# Reshaping a minibinder against Cas2

The surface in question was a stretch of beta strands and bordering loops on Cas2, a CRISPR-associated endoribonuclease from Actinomycetota. A helical minibinder of 63 residues lay across it, covering greasy and aromatic side chains with charged ones around the rim.

Target sequence: MDLLVAYDVATRDREGERRLAEVAAVCERYGVRVQYSVFECRLTATAAESLVVELEATILPSDDSVLIYRFPGDLRTSRQALGRRRGSGPAGPWIV

Starting binder: RPFTEEDVKKFSLEELKQGIKIMEEIFKFLEKSELKEKFKNEKFSELYYMLKKRYKELKKLLQ

This is the structural model for those sequences.
């Protein structure tokens, strides 16, 4: 499956900078950077699950946000959000 | 590897439409990001334009 991963890590202190570097390092093990905070990942379902687990273990859920989309795919069913919610939109599950 | 024009040509009209919407959501997410000043990526912008170009082409063929 093909994923687009976008992240926004709060970098207001040294721990935030460390998390940003670690999130980027995790994503680099799974895919290719296509923008500063965006990766394209071509993964098996098992590897995609591992990526999500590692990102969840790395981010600070109160401060950091990650969006993950299966691409191409349906906007509503291919979207997964981790961490801090941006607005009141639905946190759509994604189907592996 | 990044998506190519060859990949995009294989997308259905619905996949193109949804892909464009996905990319627009990502752009909005990035605009609100504390990291937005570091955003510069020709490859990601190229994917968006490839999707829009192909979508217009297929819509013409179906009309």
């Amino acid at each position: 499956m093909d994923l687009l991963v976008a992240y926004d890590v709060a970098t207001r202190d040294r721990e935030g900078e460390r998390r940003l570097a670690e999130v980027a390092a995790v994503c680099e093990r799974y895919g290719v950077r296509v923008q500063y905070s965006v990766f394209e990942c071509r993964l098996t379902a098992t590897a995609a699950e591992s990526l999500v687990v590692e990102l969840e273990a790395t981010i600070l859920p109160s401060d950091d946000s990650v969006l993950i989309y299966r691409f191409p795919g349906d906007l509503r069913t291919s979207r997964q959000a981790l961490g801090r919610r941006r607005g009141s939109g639905p946190a759509g599950p994604w189907i592996v | 590897r990044p998506f190519t024009e060859e990949d995009v040509k294989k997308f259905s009209l619905e996949e193109l439409k949804q892909g464009i919407k996905i990319m627009e959501e990502i752009f909005k997410f990035l605009e609100k990001s504390e990291l937005k000043e570091k955003f510069k990526n020709e490859k990601f912008s190229e994917l968006y334009y490839m999707l829009k170009k192909r979508y217009k082409e297929l819509k013409k063929l179906l009309q």

All structures and effects on binding here were a model's predictions, not measurements. Each candidate was made from the best design so far, called the template, and compared with it. Substitutions were always in the binder.

## Phenylalanine 3 to isoleucine

Changing phenylalanine 3 to isoleucine made predicted binding much weaker. From the binder's opening loop, Phe3 had rested against target Asp2, Glu40 and Phe71, with a backbone hydrogen bond to Glu40. The candidate could not be placed reliably, but a smaller, branched side chain probably could not replace the flat ring.

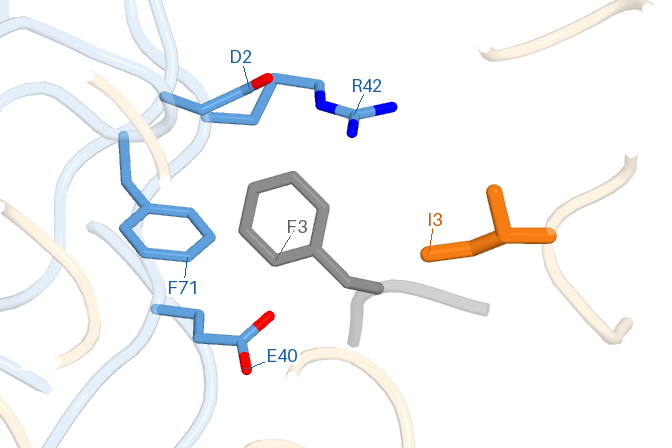
Phenylalanine 3 to isoleucine, overlaid on the template's pose, with the old side chain gray, the new one orange and target Asp2, Glu40, Arg42 and Phe71 blue. Each close-up shows one of several predicted models, with close polar atoms joined by dashes; a bond that most other predictions lack is treated as absent in the text.

## Lysine 38 to tryptophan, leucine 47 to tyrosine

With lysine 38 changed to tryptophan and leucine 47 to tyrosine, predicted affinity fell sharply. Lys38, in the third helix, had touched target Tyr36, and Leu47, in the fourth, target Phe71. No dependable pose emerged, and either bulky ring might have crowded the fit.

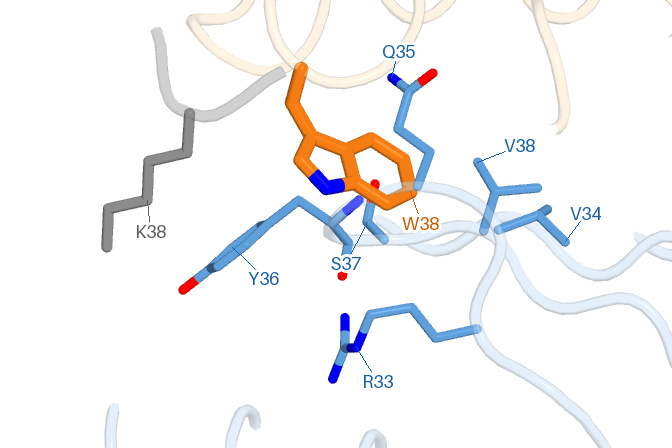
Lysine 38 to tryptophan, overlaid on the template's pose near target Gln35, Tyr36 and Ser37.

## Isoleucine 26 to histidine, glutamate 34 to glycine

Predicted binding was also far weaker after changing isoleucine 26 to histidine and glutamate 34 to glycine. Ile26, in the second helix, had covered target Leu4 and Tyr69, while Glu34, in the following loop, had bonded to target Asp8 and formed a salt bridge with Arg12. The new pose was uncertain. A polar ring on a greasy patch or a looser loop could have been responsible.

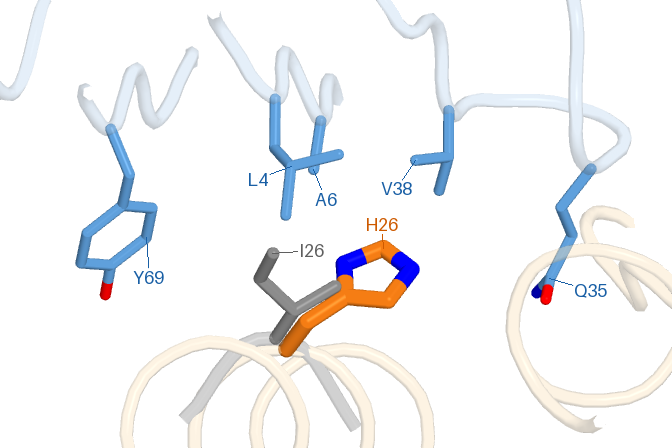
Isoleucine 26 to histidine, overlaid on the template's pose near target Leu4, Ala6 and Tyr69.

## Phenylalanine 29 to histidine

Swapping phenylalanine 29 to histidine brought a large fall in predicted affinity. This second-helix ring had spanned target Ala6, Tyr7, Asp8, Ser65 and Leu67. Histidine kept Leu67 and hydrogen-bonded to Ser65 but let go of the rest, and binder Glu34 lost its backbone bond to target Asp8. The smaller ring apparently left the site underfilled.

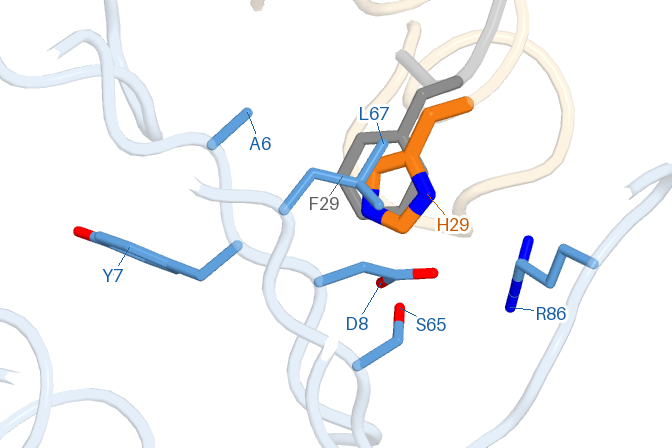
Phenylalanine 29 to histidine beside target Ala6, Tyr7, Asp8, Ser65 and Leu67.

## Phenylalanine 3 to leucine, asparagine 41 to serine

Pairing phenylalanine 3 to leucine with asparagine 41 to serine weakened predicted binding greatly. Asn41, in the third helix, had touched target Val34 and Gln35 and hydrogen-bonded to the Val34 backbone. The candidate had no trustworthy pose. The result fitted a need for a ring at binder position 3, though serine's shorter reach may also have mattered.

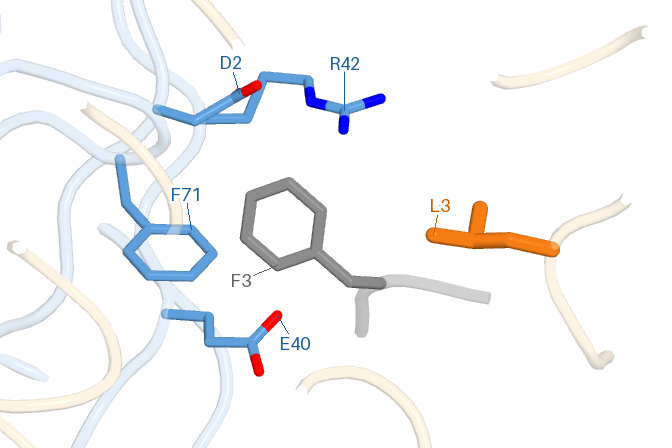
Phenylalanine 3 to leucine, overlaid on the template's pose near target Asp2, Glu40 and Phe71.

## Proline 2 to isoleucine, leucine 35 to glutamine

When proline 2 went to isoleucine and leucine 35 to glutamine, predicted affinity rose. Pro2 had only grazed the target. Isoleucine settled against target Val32, Glu40, Cys41 and Arg42 and made a backbone hydrogen bond to Glu40, plausibly using the amide hydrogen that proline lacks. Binder Phe3 also reached target Leu4.

In the loop after the second helix, the new glutamine kept leucine's contact with target Tyr36 and traded Leu20 for hydrogen bonds to Thr11 and the Val9 backbone. Either substitution could have helped, and both entered the template.

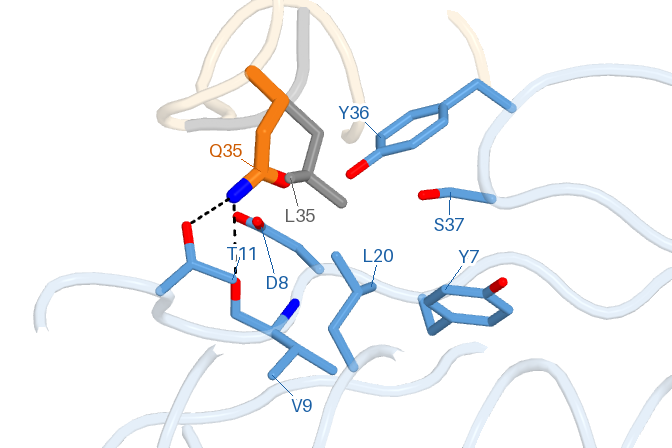
Leucine 35 to glutamine among target Val9, Thr11, Leu20 and Tyr36.

## Phenylalanine 11 to tryptophan, methionine 23 to valine

Changing phenylalanine 11 to tryptophan and methionine 23 to valine left predicted binding about the same. The larger loop ring touched target Phe71 as well as Pro72, and valine, in the second helix, kept methionine's contact with Phe71. Both positions stayed hydrophobic, which may explain the tolerance. Neither substitution was kept.

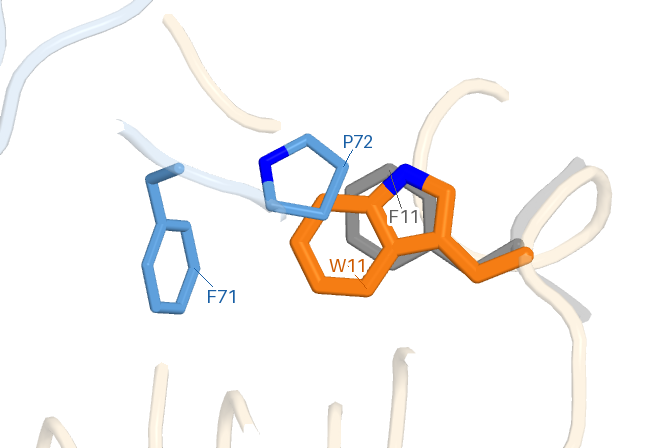
Phenylalanine 11 to tryptophan next to target Phe71 and Pro72.

## Phenylalanine 29 to tyrosine

Predicted affinity held steady with phenylalanine 29 changed to tyrosine. Unlike histidine, tyrosine still covered target Ala6, Tyr7, Asp8 and Leu67, and it added hydrogen bonds to Ser65 and the Asp8 backbone. A full-sized ring seemed to matter more than polar bonding. The template retained phenylalanine.

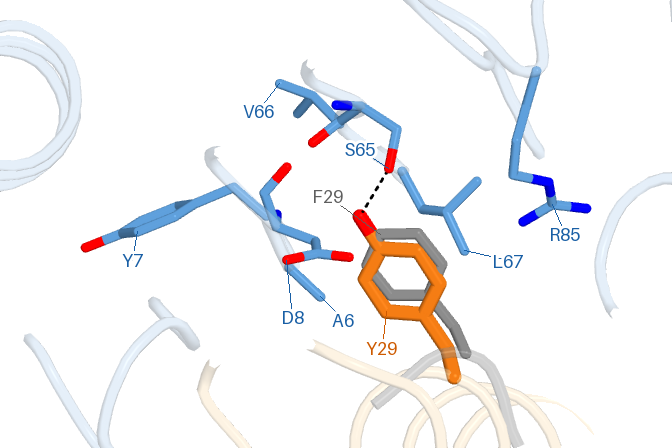
Phenylalanine 29 to tyrosine beside target Ala6, Tyr7, Asp8, Ser65 and Leu67.

## Glutamate 15 to aspartate, glycine 19 to phenylalanine

Together, glutamate 15 to aspartate and glycine 19 to phenylalanine made predicted binding much weaker. Both sat in the second helix. The shorter acid lost target Pro72, while the ring reached target Leu4 and Phe71 from a spot where glycine had made little contact. It may have pushed other parts aside: binder Phe3 lost target Leu4, and binder Asp7 its salt bridge to target Arg42.

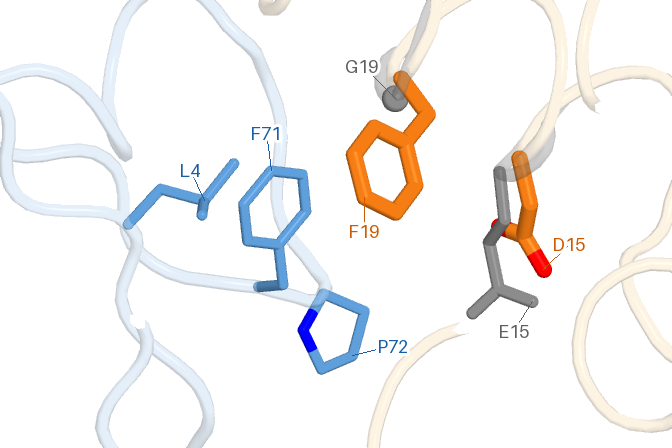
Glutamate 15 to aspartate and glycine 19 to phenylalanine near target Leu4, Phe71 and Pro72.

## Isoleucine 2 to proline, glutamine 18 to glutamate

Returning isoleucine 2 to proline while changing glutamine 18 to glutamate lowered predicted affinity. Proline touched only target Val34, giving up the backbone bond to Glu40. In the second helix, glutamate hydrogen-bonded to the target's Leu75 backbone but put a negative charge beside Asp74, where glutamine had been neutral. Lost grip, repulsion or both could explain the fall.

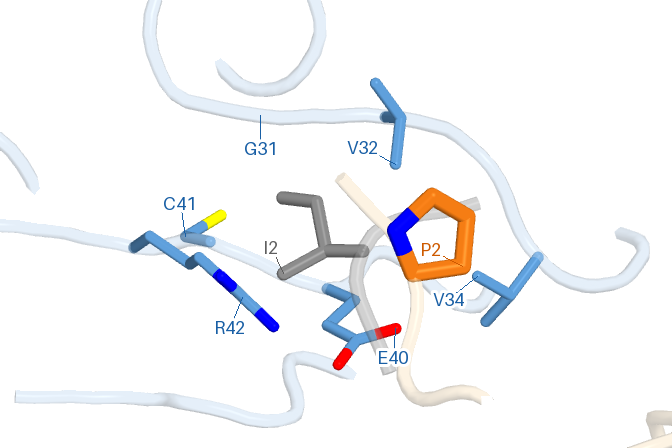
Isoleucine 2 to proline near target Val32, Val34, Glu40, Cys41 and Arg42.

## Lysine 32 to glycine

Trimming lysine 32 to glycine made no real difference to predicted binding. This residue at the end of the second helix hydrogen-bonded to target Arg86 through its backbone, which glycine did too. The side chain appeared dispensable, but lysine stayed in the template.

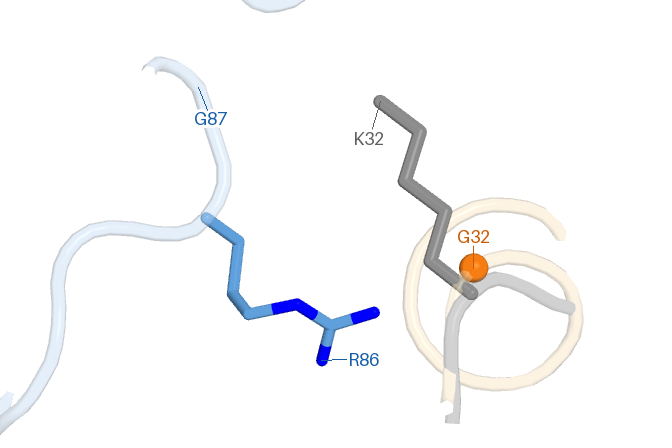
Lysine 32 to glycine near target Arg86 and Gly87.

## Lysine 21 to phenylalanine, glutamate 25 to aspartate

Predicted binding grew stronger with lysine 21 changed to phenylalanine and glutamate 25 to aspartate. Along the second helix, Phe21 only brushed target Leu75, which lysine had leaned on. Asp25 preserved glutamate's hydrogen bond to target Tyr69, contact with Leu75 and salt bridge to Arg79. The contacts did not explain the gain. Both substitutions were carried forward.

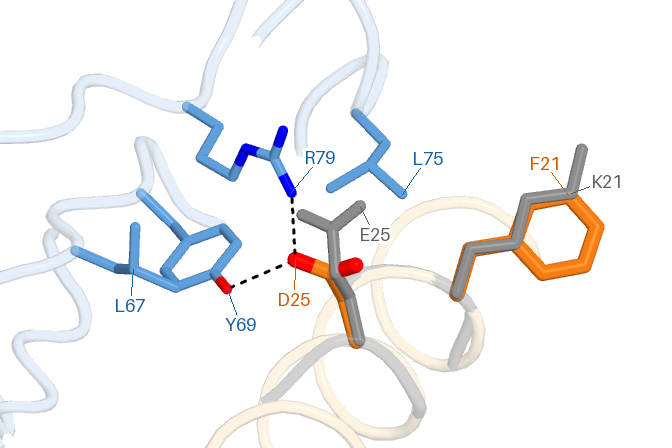
Lysine 21 to phenylalanine and glutamate 25 to aspartate near target Tyr69, Leu75 and Arg79.

## Glutamate 42 to glutamine

Changing glutamate 42 to glutamine left predicted affinity essentially unchanged. This loop residue went from resting on target Gln35 to skimming it and Tyr36, while binder Phe39 picked up target Tyr36 and Ser37. The charge seemed unimportant, and the substitution was dropped.

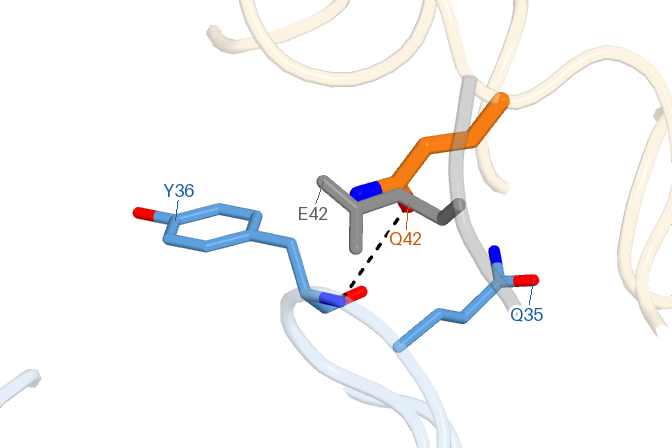
Glutamate 42 to glutamine near target Gln35 and Tyr36, with the old binder overlaid on the new pose.

## Glutamate 34 to aspartate

Shortening glutamate 34 to aspartate raised predicted affinity. The salt bridge to target Arg12 disappeared, but aspartate touched Ala10, hydrogen-bonded to the Thr11 backbone and used its own backbone to bond with Asp8. The neighboring binder Gln35 also reached target Leu20. A snugger loop apparently outweighed both the lost bridge and the like charge of target Asp8. This candidate became the template.

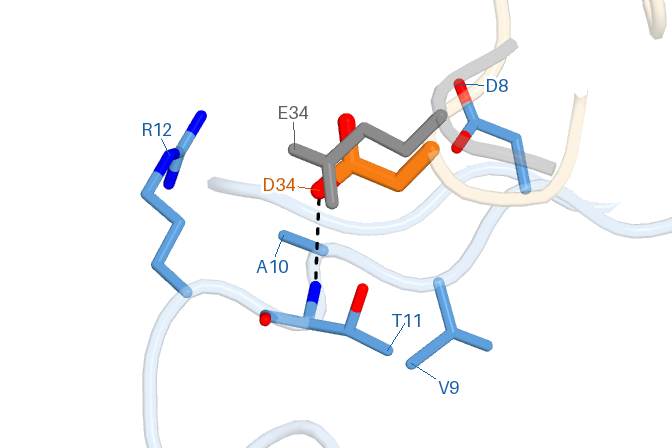
Glutamate 34 to aspartate along target Asp8, Ala10, Thr11 and Arg12.

## Glutamine 18 to isoleucine

After glutamine 18 was changed to isoleucine, predicted binding was far weaker. Glutamine had lain against target Gly73 and Asp74, whereas isoleucine touched Leu75 instead. Binder Asp25, Ile26 and Asp34 each lost some contact, suggesting that a branched, greasy residue at this polar edge shifted the helix.

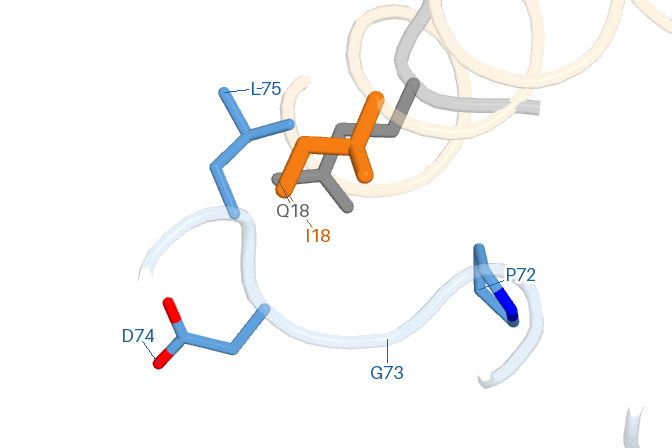
Glutamine 18 to isoleucine beside target Gly73, Asp74 and Leu75.

## Isoleucine 22 to serine

Predicted affinity dropped steeply when isoleucine 22 became serine. From the middle of the second helix, Ile22 had nestled among target Tyr69, Phe71, Gly73 and Leu75. Serine reached only Tyr69, probably leaving a gap in a largely hydrophobic pocket.

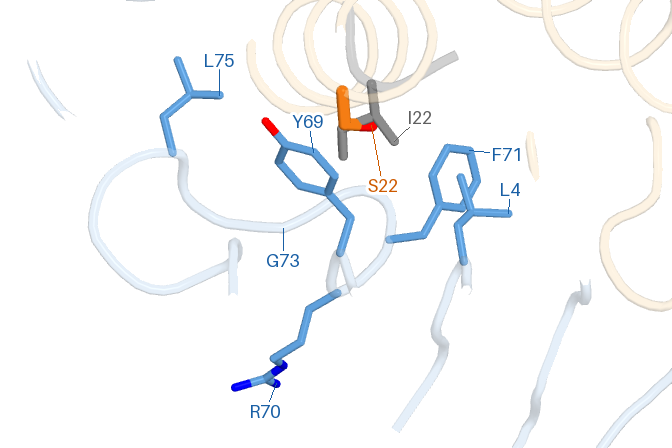
Isoleucine 22 to serine among target Tyr69, Phe71, Gly73 and Leu75.

## The resulting design

The best design carried proline 2 to isoleucine, lysine 21 to phenylalanine, glutamate 25 to aspartate, glutamate 34 to aspartate and leucine 35 to glutamine. Its interface was modelled with confidence, and its predicted binding was much stronger than the starting binder's.

Final binder: RIFTEEDVKKFSLEELKQGIFIMEDIFKFLEKSDQKEKFKNEKFSELYYMLKKRYKELKKLLQ

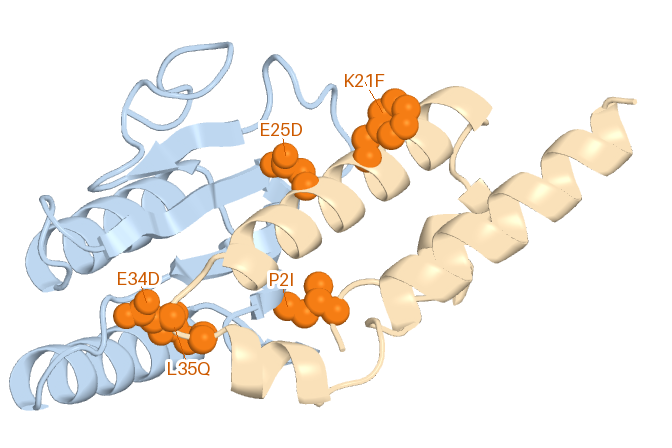
The final complex, with the target pale blue, the binder pale orange and the side chains that differ from the start as orange spheres.

## What this target wants

The predictions favored a hydrophobic core: phenylalanine at binder position 3 beside target Phe71, isoleucine at 22 between target Tyr69 and Leu75, and phenylalanine or tyrosine at 29 over target Ala6 and Leu67. Isoleucine at 26 probably belonged to that core, though it was never changed alone.

Around the rim, they favored glutamine at binder position 18, an acid at 25 facing target Arg79, and aspartate at 34 against the target loop following Asp8. Isoleucine at 2 and glutamine at 35 helped as a pair, as did phenylalanine at 21 and aspartate at 25.

The predictions argued against smaller side chains at binder positions 3, 22 and 29, and against isoleucine at 18. On weaker evidence from paired substitutions, they also discouraged proline at 2, an acid at 18 beside target Asp74, and bulky rings at 19, 38 and 47.